A binder for this site on DksA, a bacterial transcription factor that binds RNA polymerase, faces a mostly helical surface where hydrophobic side chains lie among acidic ones. It has to cover the former without burying the latter unpaired. All structures and binding outcomes here are computed, not measured.

Target sequence: MSIQEIQQSLMQREAQLKYELVHQLNQKGHVQSASQSHFNMSLTELIELMSQQNLTDTPLFGQLTRLDAALCQLELGLYGLCSDCESDIEPERLAADPTEQRCACCAEKHRNEHRQELRLSH

Starting nanobody: QVQLVESGGGLVQAGGSLRLSCAASGRTSSIRPIAWFRRAPGKEREFVAAISWATGGTYYTDSVKGRFTISRDHAKNTVSLQMNSLRPEDTAVYYCAAPAETEGTGLVEISWGQGTRVTVSA

Backbone model:
Amino acid sequence: MSIQEIQQSLMQREAQLKYELVHQLNQKGHVQSASQSHFNMSLTELIELMSQQNLTDTPLFGQLTRLDAALCQLELGLYGLCSDCESDIEPERLAADPTEQRCACCAEKHRNEHRQELRLSH
Amino acid sequence: QVQLVESGGGLVQAGGSLRLSCAASGRTSSIRPIAWFRRAPGKEREFVAAISWATGGTYYTDSVKGRFTISRDHAKNTVSLQMNSLRPEDTAVYYCAAPAETEGTGLVEISWGQGTRVTVSA
């Protein structure tokens, strides 16, 4: 994929995740005024807000942090490099998930050693 | 519209340590990674380390892994680079940079600091 196609894919993912966030907040009866302001927030502000509200244990937070990592990598010229070994991540893995952080080898090693989500957690 | 100011450079003997600091001000909500680059005399600027402002995820070039540690302090709006086991080849002007997406266009704009000089004597 070209850099522009990657950017468009990640921006679309950002919009989808923000929409999902509003939906989940409305279902749980959280802040009802959040819907429009959440679309206007940067991804950075949104992740910080969710951390402050103790929403870090949700699958959605994990998806947002992986998106943040992918965008950081794109902006740094590091997109597509494995976070563990810096080898190229397989194109088919990136096609399946543009926010993928590990090559197949490192992903397998990570699952065997720790049974944890991606290294993006802090 | 982000302003970055580096500090902490100086002269140190090989094997010594220095800690660089990068203070961010202005429109910090648009920051995604904050990075350190360096330029040695007669060479091109090269990537050293970066940290995601939102998540704290870190990135390092191979030559500094295990020796340098990047960290952030949200309360002070600063990013620090702890440089241990310094070598003469680490001699360079170190720059703090904040590549960020320009207002919904997907285009990356880089804000640079003025640089801080690090000299490592044999």

Numbering is sequential along each chain, not by an antibody scheme. Initially, binder P33, A50 and Y59 gather around target L76, while binder R32 pairs with target E75 and binder S52 hydrogen-bonds to target D68.

## Variant 1: P33->L

With P33->L in CDR1, the modelled complex appears far more stable than the starting one. Both side chains rest against target C72 and L76, so leucine probably fills the same hydrophobic patch better, or frees the backbone from proline's constraint. The mutation is kept.

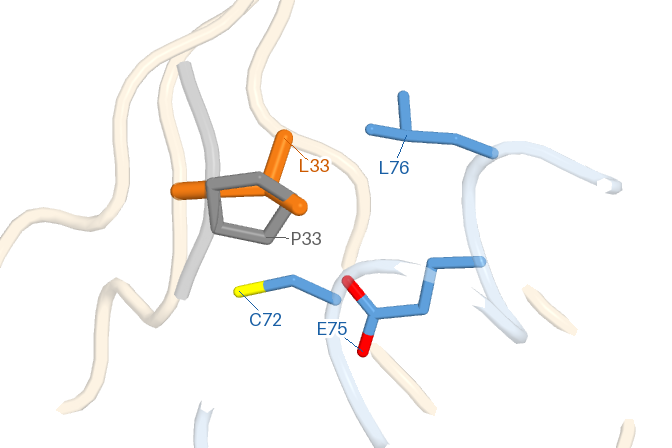
P33->L beside target C72, E75 and L76, with the old side chain gray, the new one orange and target residues blue. The close-ups each come from a single predicted structure, whose polar contacts are dashed; some don't hold up in repeat predictions, and the text doesn't count them.

## Variant 2: S52->N

The predicted interface for S52->N in CDR2 is far worse than that of the best design so far. Serine hydrogen-bonds to target D68, whereas the asparagine variant has no reliable placement. Asparagine can also donate hydrogen bonds, so its size may be the problem. S52 stays.

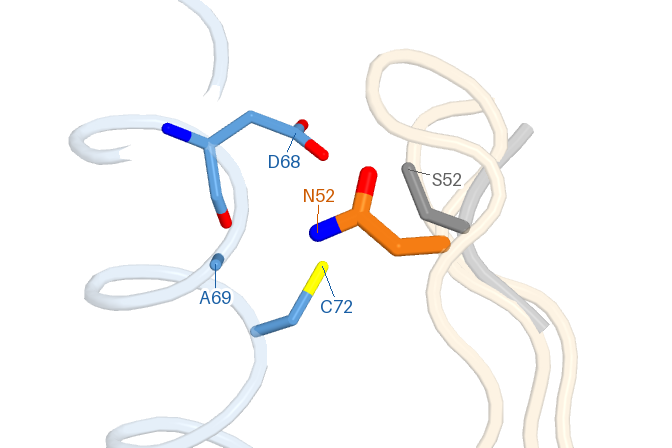
S52->N laid onto the earlier pose, near target D68, A69 and C72.

## Variant 3: S52->D and P99->G

Computed affinity falls sharply with S52->D and, in CDR3, P99->G. No dependable complex emerges. Aspartate would set a negative charge against target D68, and glycine may loosen the loop where proline grazes target E75. Their effects cannot be separated, and neither is kept.

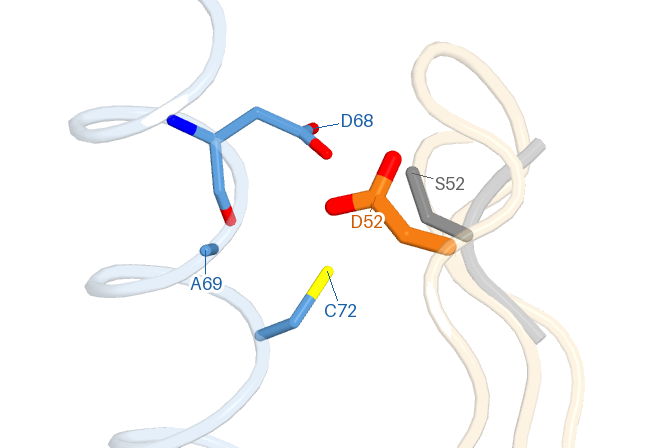
S52->D superimposed on the earlier pose, with target D68, A69 and C72.

## Variant 4: R32->H

Carrying R32->H in CDR1, the complex is predicted to be less stable. Histidine still lies against target L71 and C72 but loses arginine's salt bridge to target E75. That loss probably outweighs the new packing of binder P99 on the same glutamate, and R32 stays.

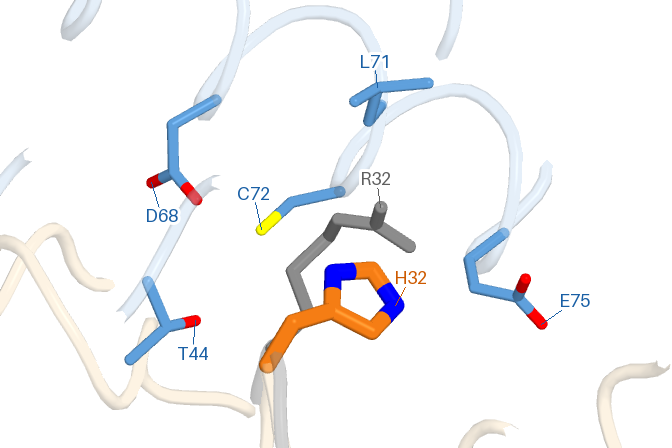
R32->H among target L71, C72 and E75.

## Variant 5: S30->H and S52->K

The modelled interface is much poorer with S30->H and S52->K, and the binder's position becomes uncertain. In CDR1, S30 only brushes target S42. Lysine complements the charge of target D68 but may be too long for serine's place. Both mutations are dropped.

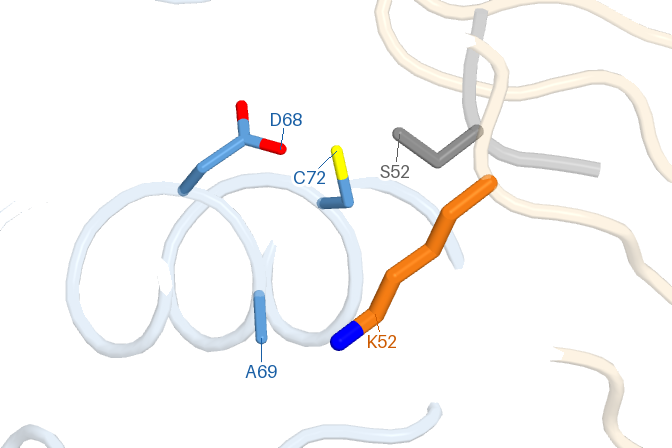
S52->K near target D68, A69 and C72.

## Variant 6: T55->F

Predicted affinity declines steeply with T55->F in CDR2. Threonine fits against target I47, T65 and D68 and hydrogen-bonds to the last. Phenylalanine lacks the hydroxyl and adds bulk, either of which could explain why no clear binding mode is found. T55 stays.

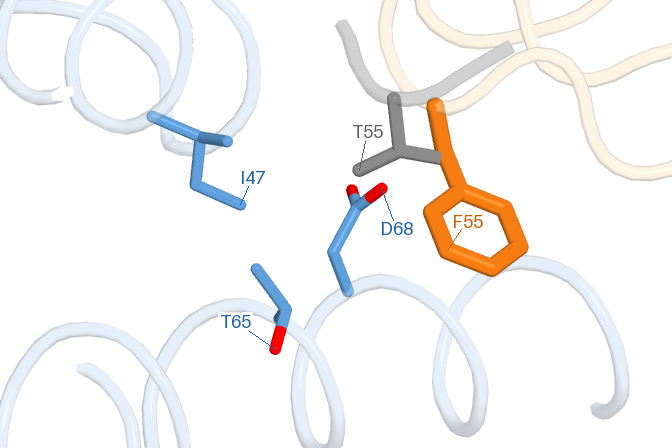
T55->F beside target I47, T65 and D68.

## Variant 7: R32->M and S52->W

With R32->M and S52->W, the computed complex appears far less stable, and its geometry is unreliable. Methionine cannot replace the salt bridge to target E75, and tryptophan probably crowds the spot where serine meets target D68. Neither is kept.

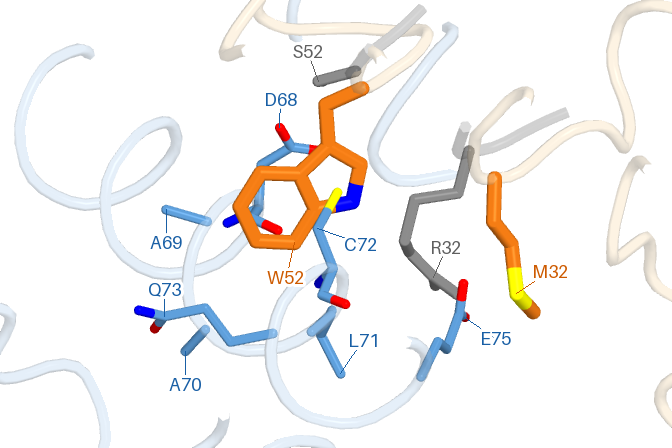
R32->M and S52->W laid onto the earlier pose, with target D68, L71, C72 and E75.

## Variant 8: A50->I and E101->M

The interface for A50->I and E101->M is expected to be far worse. Beforehand, A50 in CDR2 sits against target L76, and E101 in CDR3 just reaches target M11. The variant cannot be placed with confidence, perhaps because isoleucine overfills alanine's space, and it is set aside.

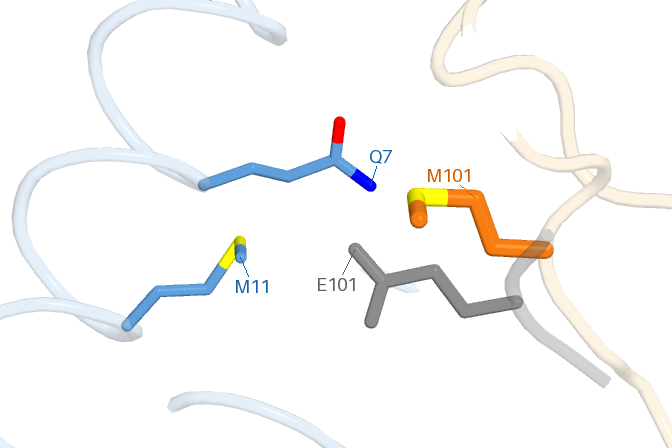
E101->M superimposed on the earlier pose, near target Q7 and M11.

## Variant 9: A50->V and E101->S

Modelled affinity drops far below that of the best design so far with A50->V and E101->S, leaving no trustworthy contacts. Both variants at these positions put a branched side chain beside target L76, which suggests crowding, but both also remove binder E101. The cause remains open, and both original residues stay.

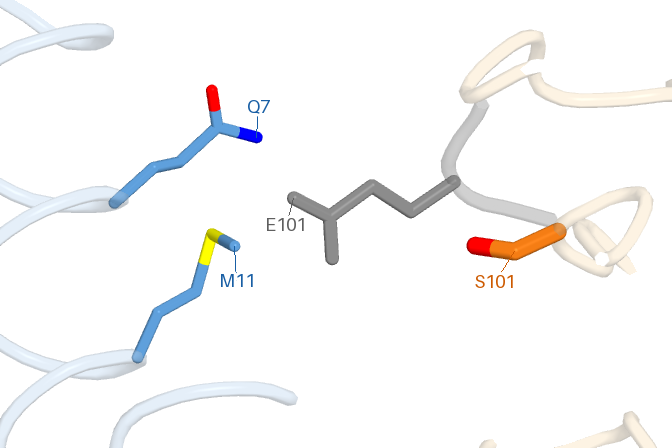
E101->S laid onto the earlier pose, near target Q7 and M11.

## Variant 10: G57->R and P99->F

Carrying G57->R and P99->F, the modelled complex appears more stable. In CDR2, glycine has no steady partner, whereas arginine lies on target A69 and hydrogen-bonds to target Q101. Phenylalanine packs against target E75, which proline only skims.

The binder also shifts: its E101 hydrogen-bonds to the backbone of target L43, its L107 meets target C72, and its K65 packs against target E86. Binder I31 loses its backbone hydrogen bond to target T44, and binder R32 leaves target L71 and C72. The longer reach of the new side chains may explain the gain, though neither can be credited alone. Both are carried forward with L33.

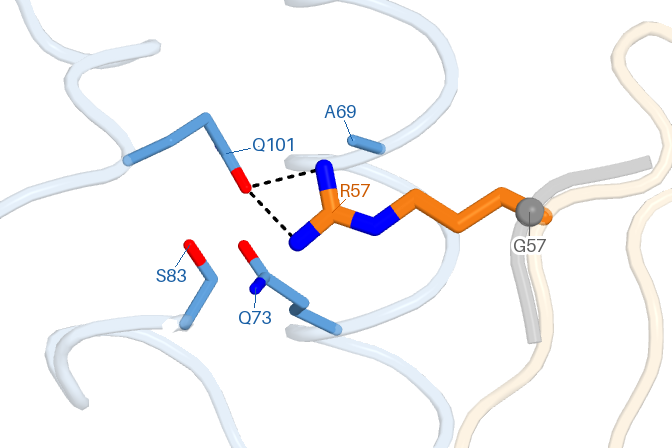
G57->R with target A69, Q73, S83 and Q101.

## Variant 11: G106->L

The predicted interface for G106->L in CDR3 is far worse. Glycine makes only glancing contact with target L71, and the leucine variant finds no convincing placement. The loop may need glycine's small size or backbone freedom, so G106 stays.

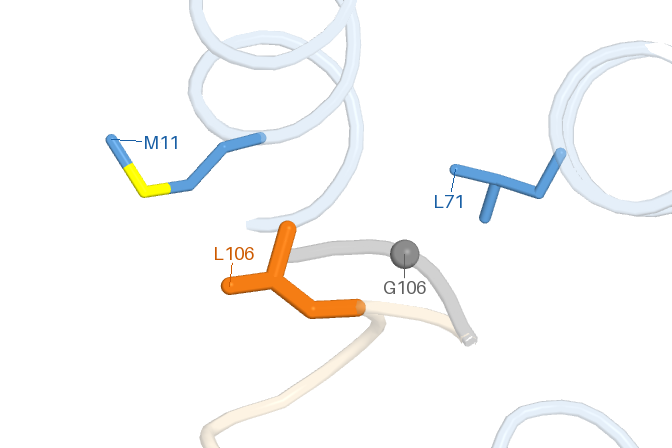
G106->L superimposed on the earlier pose, near target M11 and L71.

## Variant 12: S52->F

Computed affinity falls sharply with S52->F, and the bound arrangement is unresolved. The ring cannot supply serine's hydrogen bond to target D68 and probably does not fit. The mutation is dropped.

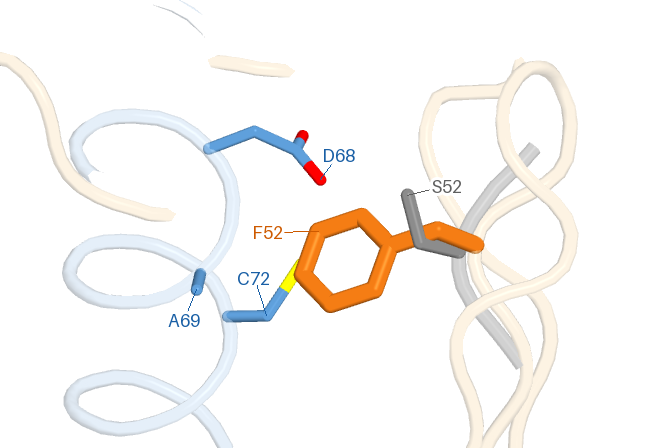
S52->F laid onto the earlier pose, beside target D68, A69 and C72.

## Variant 13: Y59->V and F99->H

With Y59->V and F99->H, the complex is predicted to be far less stable. In CDR2, tyrosine spans target C72, Q73, L76 and L78, while valine scarcely reaches the two leucines. The binder docks differently, with its residue 99 moving from target E75 to target C72 and Q73 and hydrogen-bonding to the latter. Lost hydrophobic coverage is a plausible cause, and neither mutation is kept.

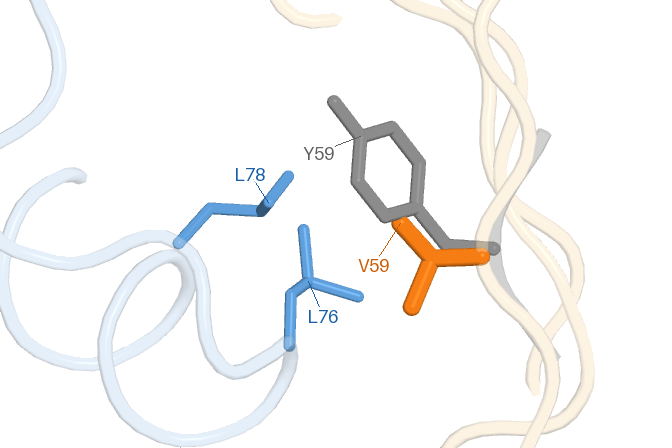
Y59->V near target L76 and L78, with the old binder laid onto the new pose.

## Variant 14: A54->R

The modelled interface is much worse with A54->R in CDR2. Arginine keeps alanine's contact with target T44 and adds a salt bridge to target E48. Binder E101 also gains a hydrogen bond to the backbone of target T44 and moves away from target E14. However, binder T55 loses its packing on target T65 and D68, suggesting that disturbing this neighbour costs more than the new bonds return. A54 stays.

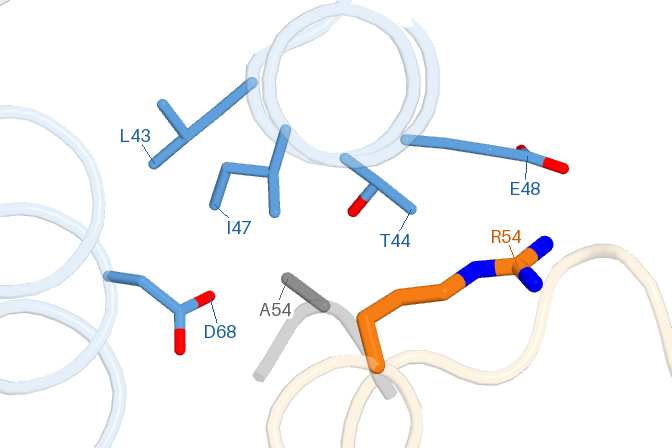
A54->R among target T44, I47, E48 and D68.

## Variant 15: I110->E

Predicted affinity improves with I110->E in CDR3. Local contacts do not explain this: isoleucine has no steady partner, and glutamate sits near the like charge of target E75. The benefit may be indirect, since binder S29 gains packing and a hydrogen bond with target E45, and binder I31 regains its bond to target T44. Meanwhile, binder K65 and L107 lose packing contacts. The mutation is kept.

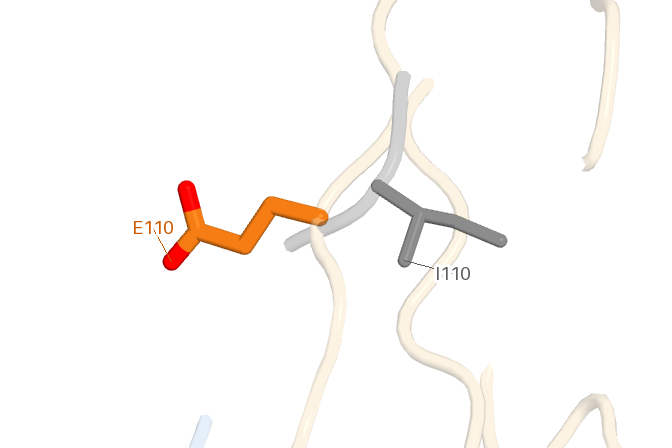
I110->E, with no target residue close enough to draw.

## Variant 16: Y59->F

Carrying Y59->F, the computed complex appears far less stable and has no well-defined arrangement. Only the hydroxyl is removed from the ring covering target C72, Q73, L76 and L78. It seems to matter, although no hydrogen bond to the target is seen that would explain why. Y59 stays.

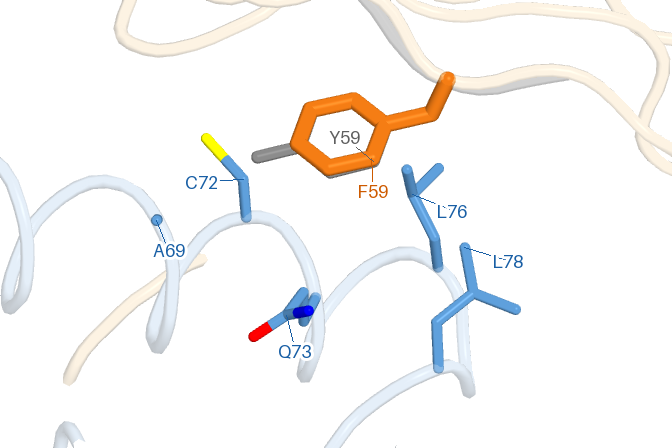
Y59->F laid onto the earlier pose, with target C72, Q73, L76 and L78.

## What the target favors

The best design overall is variant 15, combining P33->L, G57->R, P99->F and I110->E. Its interface is modelled with confidence, and its predicted binding is far better than at the start.

Final sequence: QVQLVESGGGLVQAGGSLRLSCAASGRTSSIRLIAWFRRAPGKEREFVAAISWATGRTYYTDSVKGRFTISRDHAKNTVSLQMNSLRPEDTAVYYCAAFAETEGTGLVEESWGQGTRVTVSA

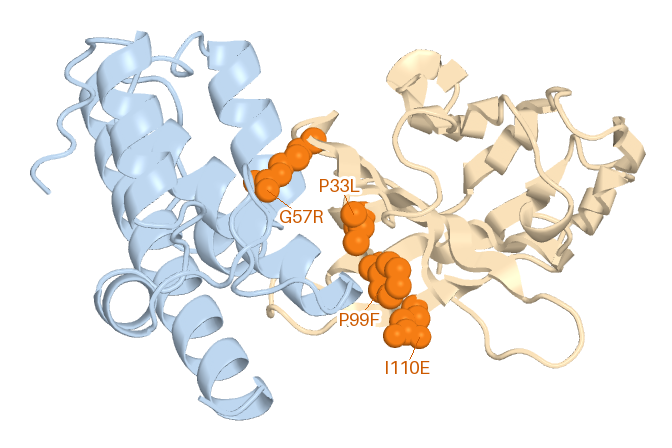
The final complex, with the target pale blue, the binder pale orange and side chains that differ from the start as orange spheres.

The predictions favor covering target C72, L76 and L78 with leucine at binder position 33 and tyrosine at 59. Around that patch, they favor the binder's small hydroxyl residues S52 and T55 at target D68, and its R32 paired with target E75. Binder R57 and F99 help as a pair, and E110 helps for less certain reasons.

They disfavor extra bulk at binder positions 52, 54, 55 and 106, and possibly 50. They also argue against choosing by charge alone on this acidic surface: a new salt bridge can accompany a large predicted loss, and a nearby like charge can accompany a gain.